The target is a bacterial DUF4007 domain-containing protein.

Target sequence: MKFKFRAHDTFFIRKGWLNKGMRNVQDDPQVFMGVNGNPMDILGIGANMVKALRYWLQAVGLTEEPPAGRKVQNFTNFGTVVYENDPYFEEMGTLWLLHYKLATNKTDATAWYYFFNEFKLSEFTRDDFVVQLNNYIRINDDEVSERSLEDDYNCIINTYVPRIKSNPEKVQPESNIDCPLGELGLIDIANKKEKIYKKTTPKKDTLHPLILLAVIVDQAAGQREIKISAIQNNTCNAGKVFNLDIITLTNLLYKIELMGYIKVVRTAGLDVVRIEREVDFLECVREYYRAINN

Starting minibinder sequence: MDFDEFLEEFEELLEQFPEEFDEGDKFFLKQIFMYFLDEYEFHGGRNGRELKERYLEEIREFLKESGVPDYEEALRLIEEVFEEVIRR

Computed backbone of the complex, before any changes:
Amino acid sequence: MKFKFRAHDTFFIRKGWLNKGMRNVQDDPQVFMGVNGNPMDILGIGANMVKALRYWLQAVGLTEEPPAGRKVQNFTNFGTVVYENDPYFEEMGTLWLLHYKLATNKTDATAWYYFFNEFKLSEFTRDDFVVQLNNYIRINDDEVSERSLEDDYNCIINTYVPRIKSNPEKVQPESNIDCPLGELGLIDIANKKEKIYKKTTPKKDTLHPLILLAVIVDQAAGQREIKISAIQNNTCNAGKVFNLDIITLTNLLYKIELMGYIKVVRTAGLDVVRIEREVDFLECVREYYRAINN
Amino acid sequence: MDFDEFLEEFEELLEQFPEEFDEGDKFFLKQIFMYFLDEYEFHGGRNGRELKERYLEEIREFLKESGVPDYEEALRLIEEVFEEVIRR
């Protein structure tokens, strides 16, 4: 398996780009291939940003390019559900799902996968991350320049830590260049002078119980009983990807139980979630959108 | 336009900035400049003055919020690079 670094060419996603990209892919699956017109003209952005947008739509799981056959970019099933329900990417649950797809994308967004799943420091510097990631890459028989790892670290920080302060008295949508994932609050500044950042737990009530359920069932792969410790600690599962403490996780599990999807069993040293209603990842996502439209 | 040459010049400028500008600050400033270059290229070299004013205002707001003292010199140096792009 090959890892991928700096595939975004140091561009992170701007606000509005996801809608622009999805709309144009829907209109013409060959938009990025230039078959029916210059993608710069169609998308209204420069050539380097066209390459970045083509990458980012796939990295967050909204689109895919088949490895063989006709050269196209198509919506994934996930991308279809998201675009039909939240075409402007304004719902917090949508942002959590894009984050999940990005943070579990080991092959196309390896630095994000590593940061959330394998990197164990809760407070860290760039050197901490780059040294440890470089070691991880070498253990897996791969090589990459330190500059590429530094660029990915900087891109991660700018993806999750807004650099332009929100001002509720100023409404300037086109002037916001921060990535929309900055609203998740998953990374914060611990010490700006010492350049120390930290992983943070989700703000209360920003992670909907059905988004948590979607991740749990996606990772369960058809299992009907899942250990709470696996949800908390396994690679790509909710505890890792959303940086959940056990208290937050448990509270969300009880909310899911009240909705009738699971039974939480915590007796006699048994700490499991039992699936009571059979749903898959996309069904959970659809149920999320139905729930918030009340 | 030679996007890579201007980007290298801008990166060299950022390396001259004092330590109050951390690597995240420099990366963000570089991102704004890259957006300016990309949009300027999209317009075929037209509207450079309007684009410069818009992106420099975003940089000014960022610098004000950063708490870096005496950011006006940094802003002046950044503007000179923007002007160099427009002159071509």

All structures and outcomes here are computed predictions, untested by experiment.

What happens with Phe42→Val, which shrinks a residue in the binder's second helix that rests against the target's Met40, Gly44 and Ile45? The variant is a better predicted binder and becomes the running best. Valine loses Met40 but keeps the other two contacts, suggesting that a compact side chain is enough for this target loop.

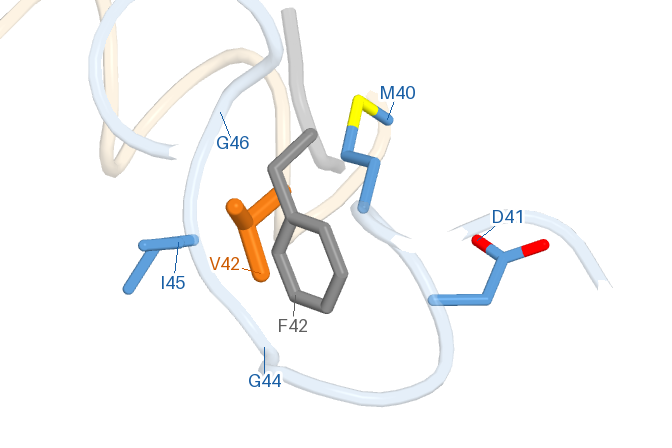
Phe42→Val near the target's Met40, Gly44 and Ile45, with the old side chain gray, the new one orange and target residues blue. The close-ups each come from a single predicted structure, whose polar contacts are dashed; the discussion ignores those that don't recur across predictions.

How do Phe27→Tyr, Asp38→Met and Glu57→Trp fare together? In the second helix, Phe27 lies against the target's Thr10, Asn154 and Cys155, and Asp38 hydrogen-bonds to the target's Gly46 backbone; third-helix Glu57 grazes the target's Lys170. The combination is predicted to impair binding severely. The binder cannot be placed reliably, so contacts cannot show which mutation is responsible.

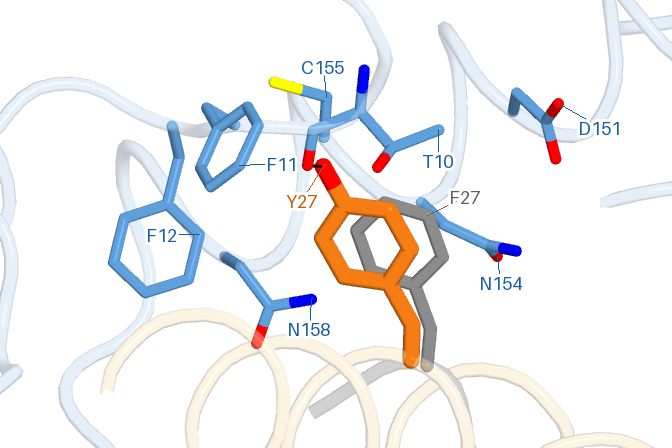
Phe27→Tyr beside the target's Thr10, Asn154 and Cys155.

What does Phe28→Tyr do, adding a hydroxyl to a second-helix ring that touches the target's Asn158, Arg163 and Ile164? It gives a poorer predicted binder and is set aside. The ring keeps Arg163 and Ile164, but both it and the binder's Gln31 lose Asn158. In this setting, the hydroxyl may give up water without finding a partner.

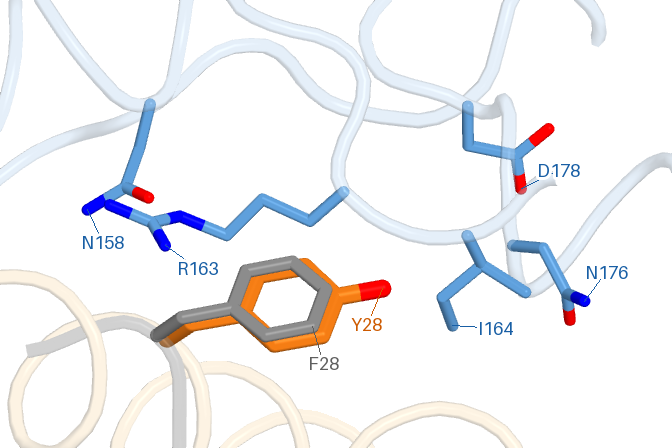
Phe28→Tyr with the target's Asn158, Arg163 and Ile164.

What if Phe27→Leu and Tyr55→Val replace two aromatic residues, one against the target's Thr10, Asn154 and Cys155, the other hydrogen-bonding from the third helix to the target's Arg14? The result is a far poorer predicted binder, with no dependable placement. Either the flat ring or the hydrogen bond could matter, and this trial cannot separate them.

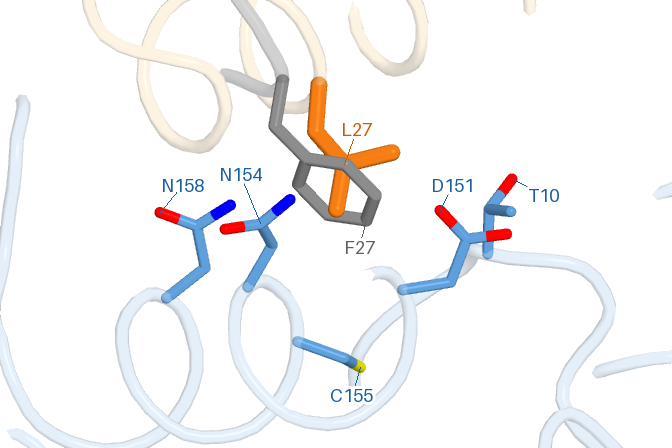
Phe27→Leu near the target's Thr10, Asn154 and Cys155.

How does the binder respond to Asp22→Trp, Phe28→Asn and Arg54→Asn? Its loop residue Asp22 pairs with the target's Lys192 and touches Lys195, Phe28 covers the target's Asn158, Arg163 and Ile164, and third-helix Arg54 meets the target's Gln172. These mutations are predicted to impair binding. The binder shifts, Trp22 and Asn54 find no lasting partners, and Asn28 only hydrogen-bonds to Asn158. Lost charge pairing and lost ring packing may both contribute.

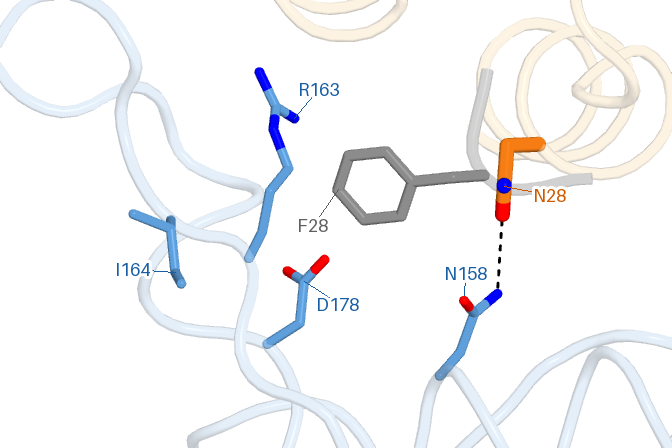
Phe28→Asn beside the target's Asn158, Arg163 and Ile164.

What comes of Gln31→Asn, Glu58→Leu and Glu65→Gln? Second-helix Gln31 hydrogen-bonds to the target's Asn158. In the third helix, Glu58 touches the target's Ile164 and Ser175 and forms a salt bridge with Lys170, as Glu65 does with the target's Lys165. This is a better predicted binder, and all three mutations join the running best. Asn31 bonds to the target's Thr10 backbone and touches Phe12, Leu58 meets the target's Pro173, and Gln65 bonds to the Lys165 backbone. These contacts may outweigh the salt bridges, which often contribute little when exposed to water, though no single mutation can be credited.

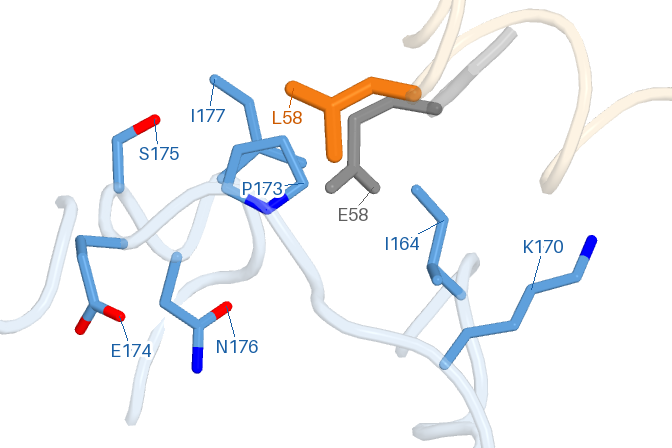
Glu58→Leu among the target's Ile164, Lys170, Pro173 and Ser175.

What is the effect of Gly24→Asp, early in the second helix, where glycine's backbone hydrogen-bonds to the target's Asn158? It is predicted to impair binding greatly. Asp24 bonds to the target's Tyr197 instead, while the binder's Asp22 loses contacts with the target's Arg163, Lys192 and Tyr197. The added side chain may crowd a closely fitted spot.

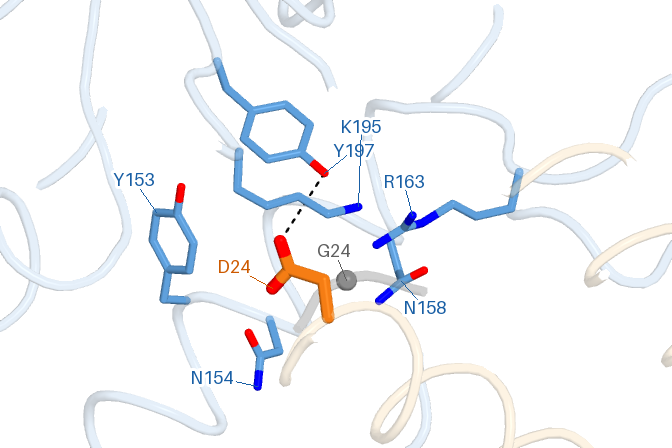
Gly24→Asp near the target's Asn158, Arg163 and Tyr197.

Where do Glu23→Ala, Asp25→Lys and Phe62→Tyr lead? In the second helix, Glu23 pairs with the target's Arg126 and Asp25 with its Arg163 and Lys192, while third-helix Phe62 leans on the target's Arg163 and Ile164. A much poorer predicted binder results, with no trustworthy bound arrangement. Lysine facing positive charges is a plausible cause, but the other mutations cannot be excluded.

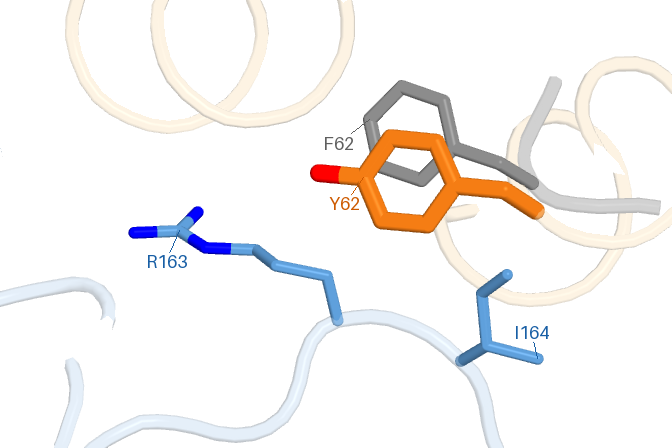
Phe62→Tyr by the target's Arg163 and Ile164, with the variant laid onto the earlier design's pose.

What about Phe28→Tyr together with Asp38→Ser? In the running best, Phe28 touches the target's Phe12, Arg163, Ile164 and Ile177, and Asp38 bonds to the target's Gly46 backbone. The pair is predicted to improve binding and is carried forward. Tyr28 keeps the ring's contacts, adds the target's Asn158 and hydrogen-bonds to its Asp178; Ser38 keeps the Gly46 bond and touches the target's Met49. The hydroxyl now has a partner, which may explain the contrast with Phe28→Tyr alone, although serine could also supply the gain.

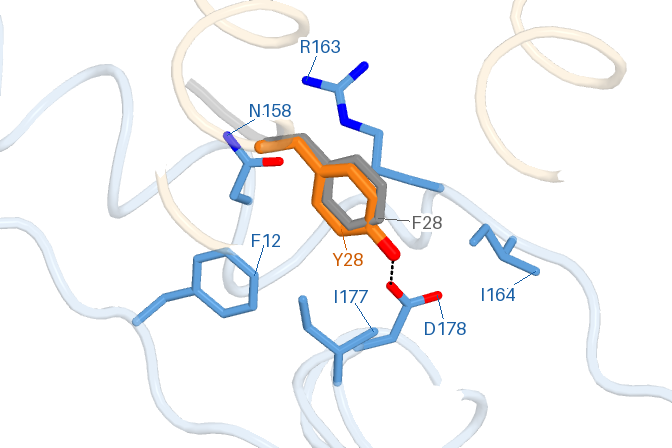
Phe28→Tyr among the target's Phe12, Arg163, Ile177 and Asp178.

What does Glu23→Ser change, given that glutamate forms a salt bridge with the target's Arg126? It makes a better predicted binder, the new running best. Serine still touches Arg126 and hydrogen-bonds to both it and the target's Asn154, which also gains a bond to the binder's Gly24 backbone. The shorter side chain probably lets this end of the helix settle closer.

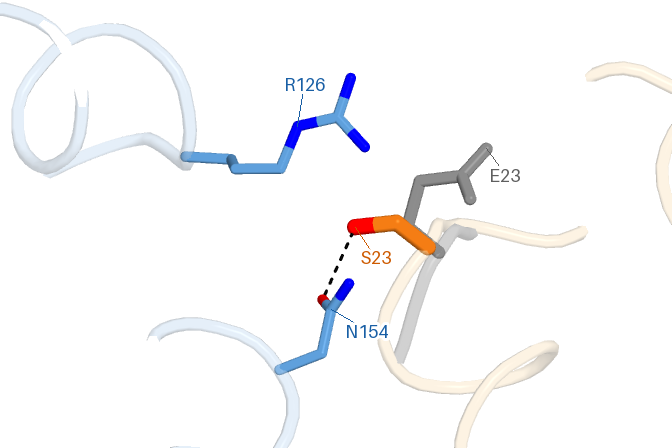
Glu23→Ser with the target's Arg126 and Asn154.

How does Gly24→Tyr fare, now that glycine's backbone bonds to the target's Asn154, Asn158 and Arg163? The variant is a far poorer predicted binder. Tyrosine lies against the target's Ile157, Asn158 and Arg163 and bonds to Arg163 and the Val161 backbone, but the original backbone bonds disappear. The new contacts apparently cannot replace the close approach that glycine allows.

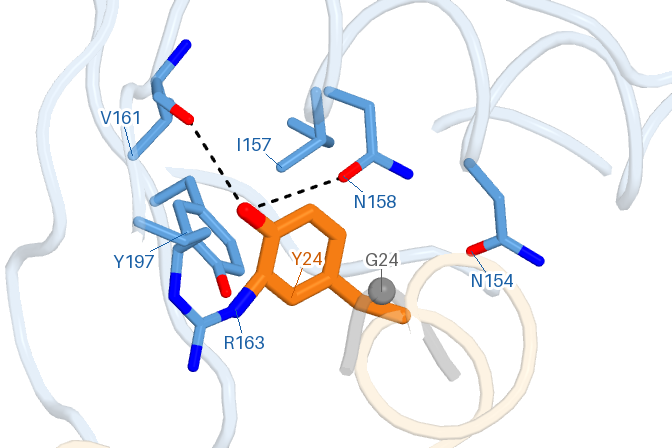
Gly24→Tyr near the target's Ile157, Asn158, Val161 and Arg163.

What follows from Asp25→Glu, Glu61→Leu and Ser66→Asn? Asp25 pairs with the target's Arg163 and Lys192; in the third helix, Glu61 touches the target's Ile164 and Ser66 just brushes Lys192. Predicted binding is essentially unchanged, and the running best stays. Glu25 keeps only the Lys192 bridge, Leu61 still meets Ile164, and Asn66 bonds to the Arg163 backbone, so gains and losses may cancel.

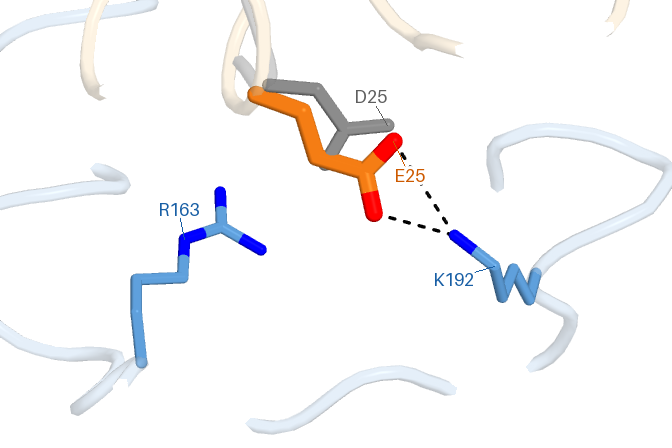
Asp25→Glu beside the target's Arg163 and Lys192.

What happens with Asn31→Lys, Tyr35→His and Leu58→Val? Asn31 bonds to the target's backbone at Thr10 and Phe12. Second-helix Tyr35 also bonds to that Phe12 backbone and lies among the target's Arg14, Trp17, Met49 and Ile177, while Leu58 touches the target's Ile164, Ser175 and Ile177. Together the mutations are predicted to impair binding sharply. Lys31 keeps the Thr10 bond, and His35 keeps its packing and bonds to Arg14, but neither bonds to Phe12. Val58 touches only the target's Glu174. Lost backbone bonds and reduced hydrophobic packing are both possible causes.

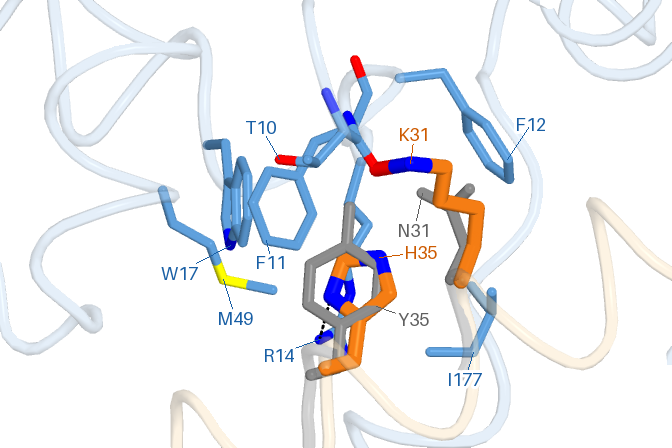
Tyr35→His and Asn31→Lys with the target's Thr10, Phe12, Arg14 and Trp17.

And what of Asp2→Ser, Phe21→Met and Tyr35→Asp? The first two alter binder loop residues with no persistent target contact, while the third removes the ring beside the target's Phe12, Arg14 and Trp17. Predicted binding stays about level, and the mutations are not kept. Ser2 and Met21 remain unengaged, while Asp35 forms a salt bridge with Arg14 and still touches the target's Met49 and Ile177. The binder's Asn31 also gains bonds to Arg14, so polar contacts may compensate for the ring.

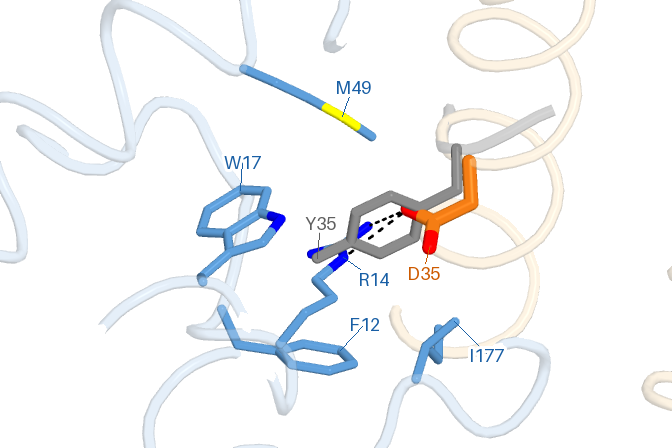
Tyr35→Asp near the target's Arg14, Met49 and Ile177.

How do Pro18→Ser, Gly24→Asp and Glu61→Leu work together? Pro18 sits in a binder loop without a steady partner, Gly24 bonds to the target's Asn154, Asn158 and Arg163, and Glu61 touches the target's Ile164. They yield a much poorer predicted binder. Ser18 remains free, Leu61 moves to the target's Val171, and Asp24 keeps the backbone bonds while adding a salt bridge to Arg163 and a bond to the target's Tyr197. These contacts do not explain the drop. However, the binder's Glu19 and Asp22 lose bonds to the target's Lys195 and Lys192, respectively, so a side chain at position 24 may again disturb its surroundings.

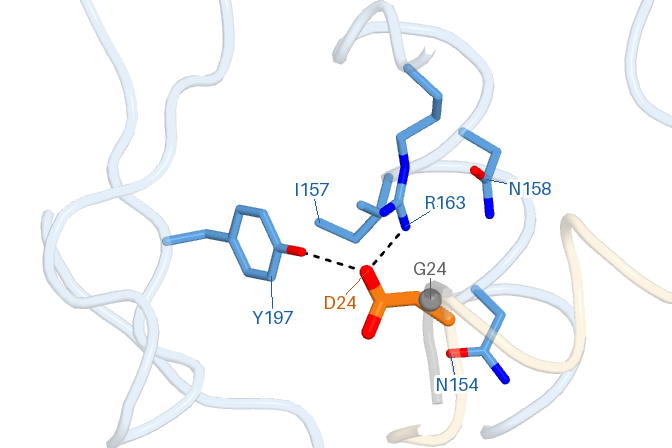
Gly24→Asp among the target's Asn154, Asn158, Arg163 and Tyr197.

The best design overall carries Glu23→Ser, Phe28→Tyr, Gln31→Asn, Asp38→Ser, Phe42→Val, Glu58→Leu and Glu65→Gln. It is a far better predicted binder than the starting design, with a confidently modelled interface.

Final sequence: MDFDEFLEEFEELLEQFPEEFDSGDKFYLKNIFMYFLSEYEVHGGRNGRELKERYLELIREFLKQSGVPDYEEALRLIEEVFEEVIRR

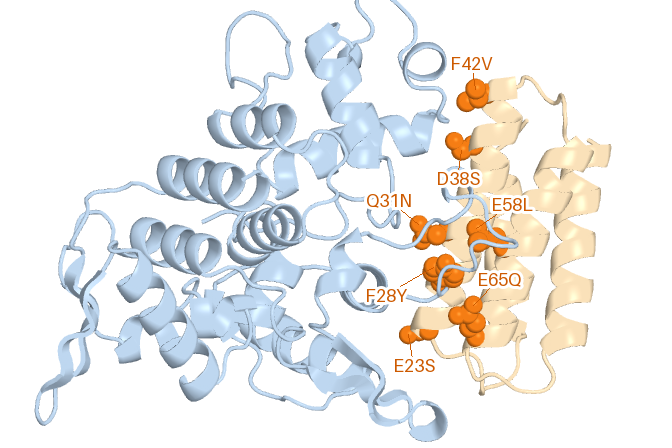
The whole final complex, with the target pale blue, the binder pale orange and side chains that differ from the start as orange spheres.

The predictions favor a binder whose second helix carries the interface. That helix begins with a small polar residue at 23, glycine at 24 and an acidic residue at 25 facing the target's Arg163 and Lys192. Aromatic rings follow: phenylalanine at 27, and tyrosine at 28 when its hydroxyl can reach the target's Asp178. Short polar side chains at 31 and 38 bond to the target's backbone, and valine suits 42. Position 35 meets the target's Arg14 with tyrosine, though aspartate appears tolerated. From the third helix, Leu58, Phe62 and Gln65 gather around the target's Ile164.

The clearest thing the predictions disfavor is replacing Gly24 with a bulky or acidic residue. With less certainty, because these mutations came in groups, they also disfavor replacing Phe27, removing the ring at 28, placing lysine at 25 or 31, and shortening Leu58.